# Side-chain swaps in a nanobody against a bacterial nucleoside diphosphate kinase regulator

An arginine projecting from a helix of the bacterial nucleoside diphosphate kinase regulator lay among five side chains of the starting nanobody. The structures and binding effects described here, however believable, were all computed and never measured.

Target sequence: MNARSIIVTEKDLGRLSALLRAQGEASGLDQEHLHDLQGELKRAVVVDAEDVPAGVVTMHSRVRVQDVATGESWTYTLVFPHDADIASGRLSVLAPLGTALLGYREGDEIEWRMPGGVRRVRILEVTRDVPGAKSTQATTAASEPAGSTEPSLPA

Starting nanobody: QVKLQESGGGLVQPGGSLRLSCASSVPISSFLFMGWYRQAPGKQRELVAGITSDGLIVYADSVKGRFTISRDDAKNTVFLQMNSLTTEDTAVYYCNALRYVRKEKYDYWGQGTQVTVSS

Backbone model:
């Protein structure tokens, strides 16, 4: 298998394609991660919603992530931009962390680009509102993390 | 074979309105995305507005609040209502549709309709 083949539903492919097409005209956002997402969408595996594998990050997944270096963790729900509200934990799929998470699985490590450099982030747990998609939960070590700096749209 | 036909362009004074139509030879429910692009002389083609099969709508910042995209699945037609037009809206407007069939992406384009806003 070659590098990333993200998994998306047909509906989400349409929505993401529309959003990325609109972003090309609205300059001023960090374009590199959006360009990467466009490439990933061209190679995406398109499935029905009920065929998305357990543990794979897709739209509206609740994702717990951990900074590999510090052990600090956060929980986000991956959403479309119009529903984004980082204070409520709703992370835009078009933000750098959102684009980096899409299509990865529990246990994967990804790179998150920030103004201060690149952080390595591990995906600890992925939960979705898909009937019958629950997996057996592992014991969590701590209560909800208190993140000092929340992810935001790139500066 | 998919064909897209634009209509409704023309000459209009600043502040005026036009309504563009894009008729499809196939059901528009089969497209993941339909949109309007425009291209002024010497400029790159740019997205103006788009609508997905499930009703997500996007607009370019330059047209928000002035333009409205809509669809009528029964008529296989997408519309662009353009209000408060300025000379900067002068361009050829193209209808576009995206379909995904058997893991292949297909973009379809109309031939374009001229919109001229002159003062």
């Amino acid at each position: 298998m070659n590098a990333r083949s993200i998994i998306v539903t047909e509906k989400d492919l349409g929505r993401l394609s529309a959003l990325l097409r609109a972003q090309g005209e609205a300059s001023g956002l960090d374009q590199e991660h959006l360009h990467d997402l466009q490439g990933e969408l061209k190679r995406a595996v398109v499935v029905d919603a009920e065929d998305v594998p357990a543990g794979v990050v897709t739209m509206h997944s609740r994702v717990r992530v951990q900074d590999v270096a510090t052990g600090e963790s956060w929980t986000y729900t991956l959403v479309f931009p119009h529903d984004a509200d980082i204070a409520s934990g709703r992370l835009s799929v078009l933000a750098p962390l959102g684009t980096a998470l899409l299509g990865y699985r529990e246990g994967d490590e990804i790179e998150w680009r920030m103004p201060g450099g690149v952080r390595r982030v591990r995906i600890l747990e992925v939960t979705r509102d898909v009937p019958g998609a629950k997996s057996t939960q592992a014991t969590t070590a701590a209560s909800e993390p208190a993140g000092s700096t929340e992810p935001s749209l790139p500066a | 074979q998919v064909k897209l036909q634009e209509s409704g362009g023309g000459l209009v004074q600043p502040g005026g309105s036009l309504r563009l139509s894009c008729a499809s030879s196939v059901p528009i429910s089969s497209f993941l995305f339909m949109g309007w692009y425009r291209q002024a002389p010497g400029k790159q083609r740019e997205l103006v507005a788009g609508i997905t099969s499930d009703g997500l709508i996007v607009y370019a910042d330059s047209v928000k609040g002035r333009f409205t995209i809509s669809r009528d699945d029964a008529k296989n037609t997408v519309f662009l209502q353009m209000n408060s037009l300025t000379t900067e809206d002068t361009a050829v407007y193209y209808c576009n549709a995206l379909r995904y069939v058997r893991k292949e992406k297909y973009d379809y384009w109309g031939q374009g309709t001229q919109v001229t806003v002159s003062s």

Numbering is sequential along each chain, not by an antibody scheme. That arginine, target Arg21, met binder Phe33, Leu47, Asn96, Lys105 and Asp107. Each step altered the working design, meaning the best nanobody up to that point.

## Target Arg21 and the neighboring alanines

The first step, p.Asp107Phe, replaced a CDR3 residue that formed a salt bridge with target Arg21. Predicted binding was much weaker, and no reliable pose emerged. Phenylalanine cannot pair with a positive charge, so loss of the bridge was the likely cause.

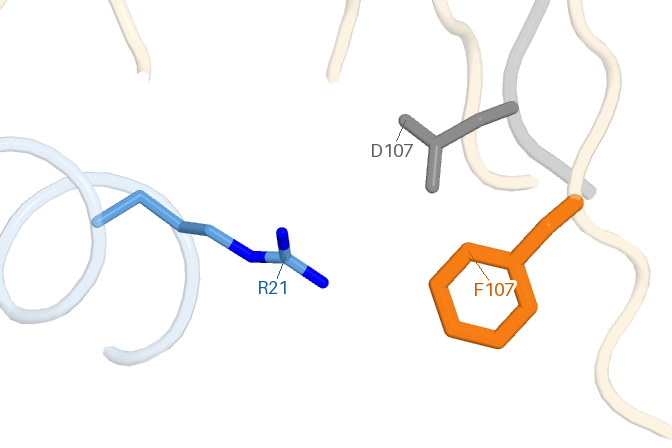
The p.Asp107Phe swap beside target Arg21, with the old side chain gray, the new one orange and target residues blue. Each close-up shows one of several predicted models, with close polar atoms joined by dashes; the text follows the consensus of the predictions, so the two can differ.

Next came p.Leu56Tyr and p.Val58Trp in CDR2, where Leu56 had rested against target Arg15 and Leu19, and Val58 against target Ala18 and Ala22. The pair was far inferior by the score, and its placement was uncertain. Either ring may have crowded the helix.

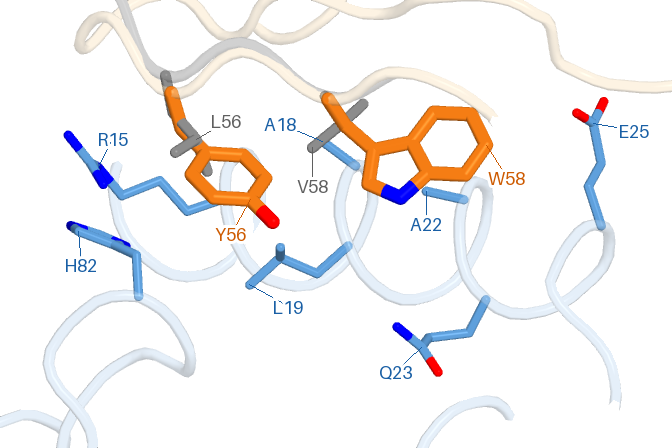
The p.Leu56Tyr and p.Val58Trp swaps laid onto the earlier pose, near target Arg15, Ala18, Leu19 and Ala22.

On its own, p.Val58Ile added one carbon to the side chain facing the two target alanines. It was predicted to weaken binding and gave no trustworthy pose. Alanines let a partner approach the helix closely, perhaps leaving no room for even this addition.

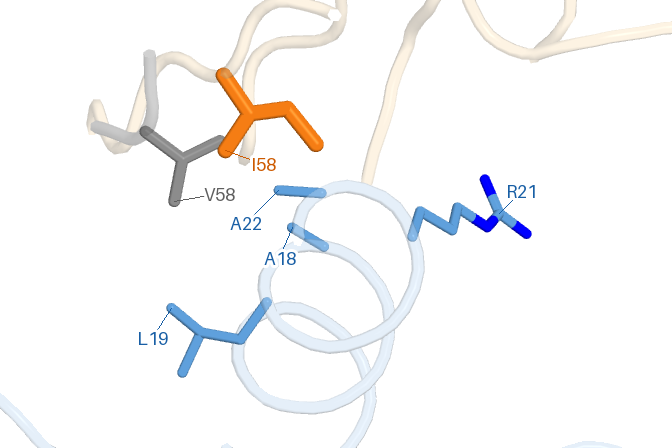
The p.Val58Ile swap with target Ala18, Leu19, Arg21 and Ala22.

The following step joined p.Val58Asp, at the same alanines, to p.Lys105Arg, whose lysine lay near the like charge of target Arg21. Predicted binding became far weaker, without a dependable pose. Aspartate may have put a charge on a nonpolar patch while arginine preserved the repulsion, but their effects could not be separated.

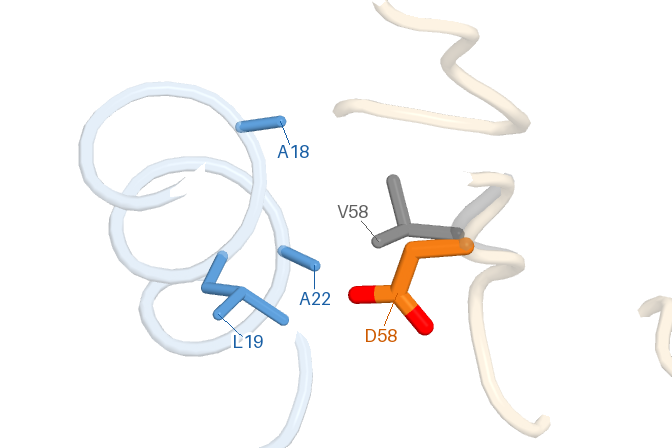
The p.Val58Asp swap laid onto the earlier pose, facing target Ala18, Leu19 and Ala22.

Then p.Val58Arg and p.Asp107Ser changed both the alanine contact and the partner of target Arg21. By the score this variant was greatly inferior, and it could not be placed with confidence. A long charged side chain on the alanines and a missing salt bridge were both plausible causes.

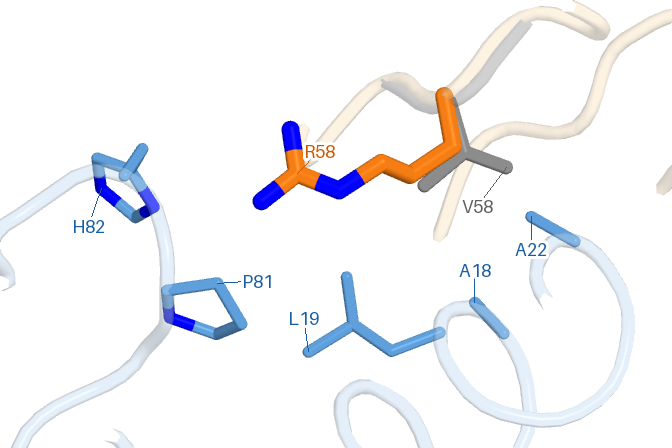
The p.Val58Arg swap laid onto the earlier pose, near target Ala18, Leu19, Ala22, Pro81 and His82.

## CDR1 and the helix face

The swap p.Ile28Asp concerned a CDR1 residue with no lasting target contact. Predicted binding was stronger, and the variant became the working design. Asp28 made no lasting contact either. Elsewhere, binder Lys105 now lay against target Leu13 and Lys42, while binder Thr52 lost its packing on target Arg15. The effect seemed indirect, and the contacts did not explain it.

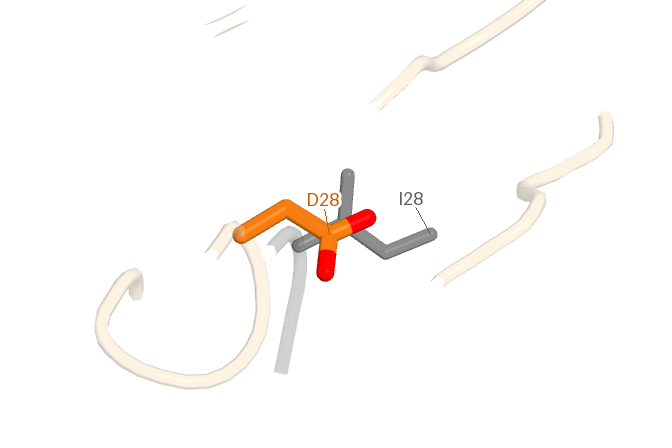
The p.Ile28Asp swap, with no target residue near enough to be drawn.

Two tyrosines were introduced with p.Leu32Tyr and p.Thr52Tyr. Leu32 had packed against target Glu10, Leu13 and Gly14, whereas Thr52 only grazed target Gly14, Arg15 and Ala18. Together they were predicted to weaken binding. The nanobody took a different pose, with Tyr32 against target Val45 and Val47 and hydrogen-bonded to the backbone of target Asp51, and Tyr52 on target Pro53. The original site probably could not accommodate one or both rings.

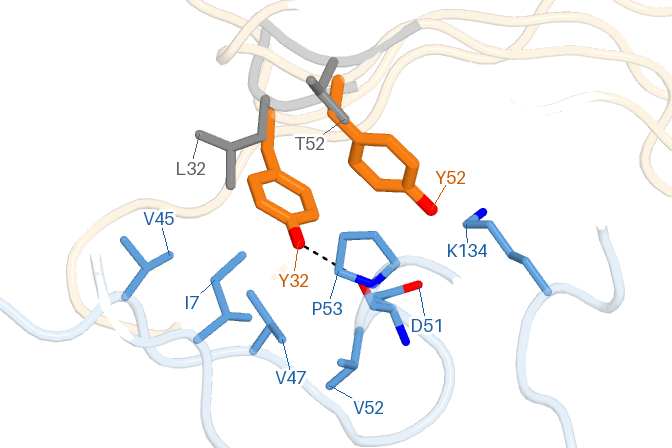
The p.Leu32Tyr and p.Thr52Tyr swaps, with the old binder laid onto the new pose, near target Val45, Val47, Asp51 and Pro53.

In the next step, p.Leu32Gly removed the side chain covering target Glu10, Leu13 and Gly14, and p.Leu98Phe enlarged one that brushed target Ser17 and Arg21. Predicted binding was much weaker, and the pose was unresolved. Lost packing, a looser CDR1 or crowding by the ring could each have contributed.

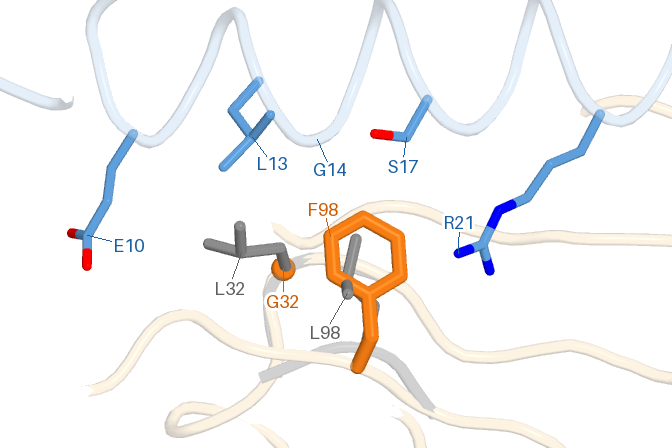
The p.Leu98Phe and p.Leu32Gly swaps laid onto the earlier pose, near target Glu10, Leu13, Gly14, Ser17 and Arg21.

Another single swap, p.Val58Leu, altered the contact with target Ala18 and Ala22. It proved far inferior by the score and yielded no credible pose. Since leucine and isoleucine are both nonpolar, the position appeared to demand valine's size and shape as well as its chemistry.

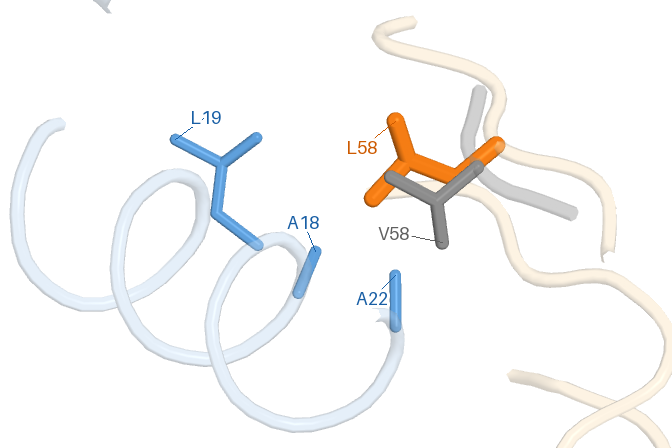
The p.Val58Leu swap opposite target Ala18, Leu19 and Ala22.

## The flanks around target Arg15, Glu10 and Val46

The swaps p.Leu56Met and p.Tyr100Leu were made together. Leu56 touched target Arg15 and Leu19, and Tyr100 by then touched target Glu10 and Val46. The pair was predicted to strengthen binding and was carried forward. Both new residues kept those partners. Binder Thr52 regained target Arg15, and binder Lys103 packed against target Val46 and formed a salt bridge with target Asp48. Flexible methionine or the smaller leucine may have let the loops settle closer, though neither was tested alone.

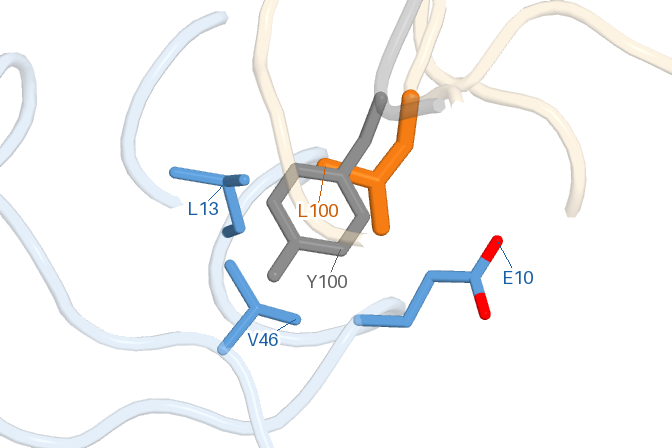
The p.Tyr100Leu swap with target Glu10, Leu13 and Val46.

With p.Asp54Ser and p.Asp107Gln, two acids were neutralized, the salt-bridge partners of target Arg15 and Arg21 respectively. Predicted binding was far weaker. The pose shifted: Ser54 lay against target Lys11, Gln107 hydrogen-bonded to target Arg21, and binder Thr52 left target Arg15. Neutral contacts apparently could not replace the two charge pairs.

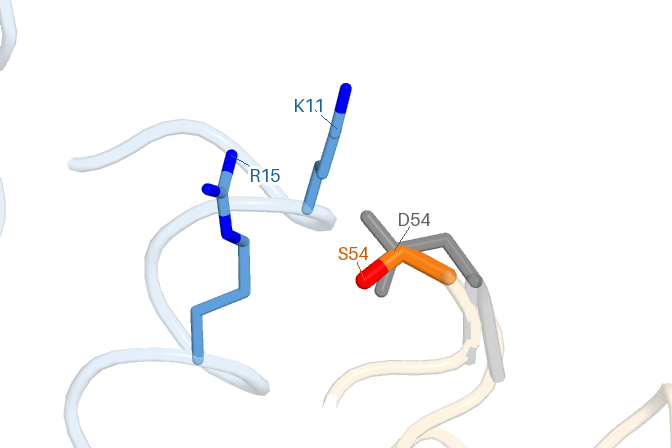
The p.Asp54Ser swap near target Lys11 and Arg15.

The next pair was p.Leu32Asn, at the contact with target Glu10, Leu13 and Gly14, and p.Tyr59Lys, at a residue that skimmed target Ala22. It was predicted to weaken binding greatly. Asn32 exchanged its packing for a hydrogen bond to the backbone of target Glu10, Lys59 found no steady partner, and binder Lys103 lost target Val46. Reduced nonpolar contact was a possible cause, though the lysine may have shared the blame.

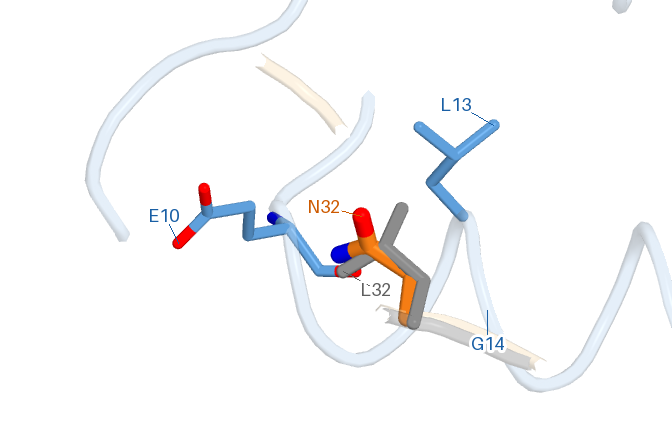
The p.Leu32Asn swap near target Glu10, Leu13 and Gly14.

By itself, p.Leu32Ile moved the branch point of the side chain on that same patch. Predicted binding was essentially unchanged, and the working design kept leucine. Isoleucine touched the same three target residues, suggesting more tolerance of shape here than at binder position 58.

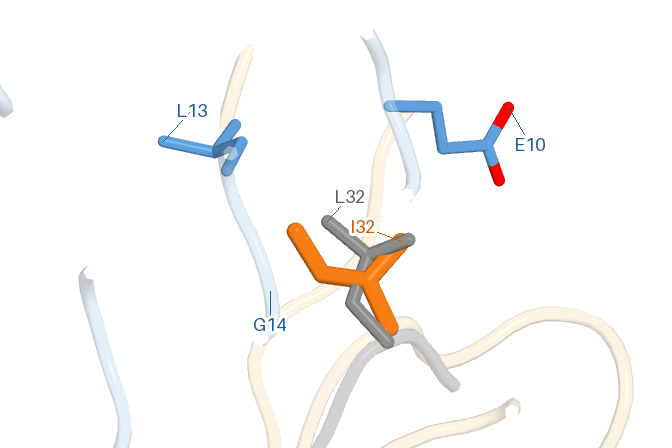
The p.Leu32Ile swap against target Glu10, Leu13 and Gly14.

## The surface around target Leu13 and the helix arginines

One step combined p.Leu32Pro, again at the Glu10 patch, with p.Lys105Gln. Lys105 had packed against target Leu13 and Lys42 and hydrogen-bonded to the backbone of target Ala44. The variant was superior by the score and became the working design. Gln105 kept the packing but bonded to the backbone of target Leu41 and Lys42. Pro32 touched only target Glu10, binder Leu98 and Leu100 closed onto target Leu13, and binder Thr52 lost target Arg15. Glutamine may have suited this basic neighborhood by bonding without a charge, and proline may have stiffened CDR1, but the credit could not be divided.

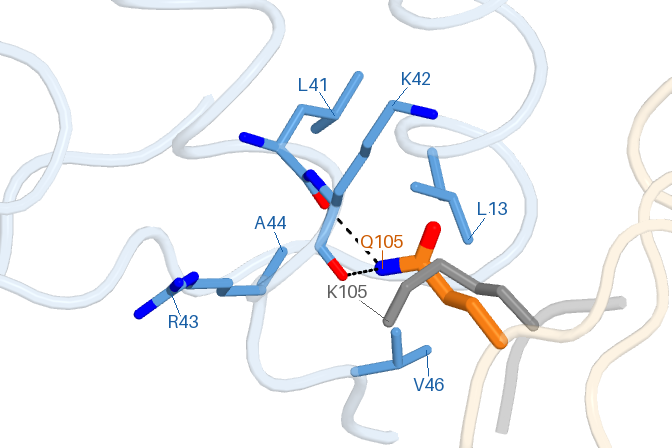
The p.Lys105Gln swap with target Leu13, Leu41, Lys42, Arg43, Ala44 and Val46.

The swaps p.Asp54Asn and p.Asp107Ser followed. Asp54 had touched target Lys11 and paired with target Arg15, while Asp107 paired with target Arg21. Predicted binding was much weaker, with no reliable pose. Removing both charges again seemed responsible, although the share due to Asp54 remained unknown.

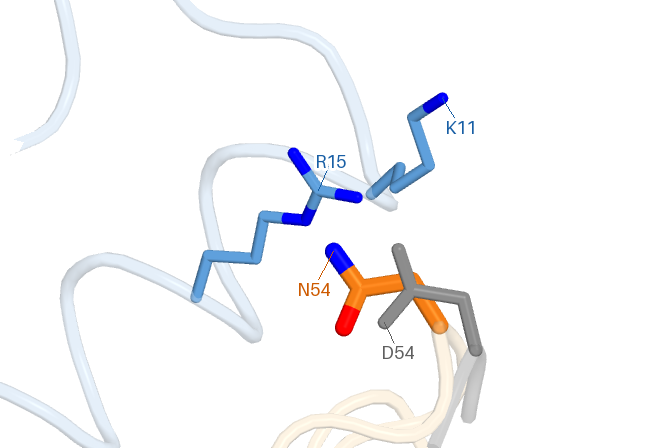
The p.Asp54Asn swap laid onto the earlier pose, near target Lys11 and Arg15.

## The whole interface

The best design carried p.Ile28Asp, p.Leu32Pro, p.Leu56Met, p.Tyr100Leu and p.Lys105Gln. Its interface was modelled with confidence, and its predicted binding was far stronger than that of the starting nanobody.

Final nanobody: QVKLQESGGGLVQPGGSLRLSCASSVPDSSFPFMGWYRQAPGKQRELVAGITSDGMIVYADSVKGRFTISRDDAKNTVFLQMNSLTTEDTAVYYCNALRLVRKEQYDYWGQGTQVTVSS

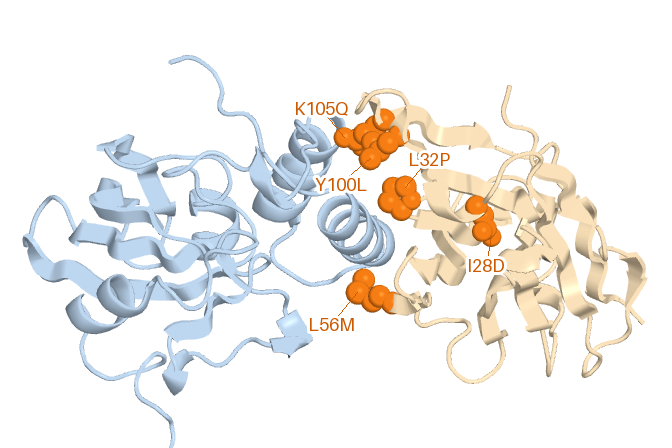
The final complex, with the target pale blue, the binder pale orange and side chains differing from the start shown as orange spheres.

The predictions favored acids facing the target's helix arginines: binder Asp107 at Arg21 and, less certainly, binder Asp54 at Arg15. Binder Phe33, Leu47 and Asn96, never varied, also surrounded Arg21. Position 58 called for a small nonpolar valine against target Ala18 and Ala22.

On the flanks, the predictions favored nonpolar, nonaromatic side chains: leucine, isoleucine or proline at binder position 32, methionine at 56 against target Arg15 and Leu19, and leucines at 98 and 100 over target Leu13. Binder Gln105 supplied neutral hydrogen bonds to the target backbone, binder Lys103 paired with target Asp48, and Asp28 helped without a steady contact. The support for Pro32, Met56, Leu100 and Gln105 came only from paired swaps. The predictions argued against neutralizing the arginines' acidic partners, enlarging or charging position 58, and adding aromatic bulk against the helix.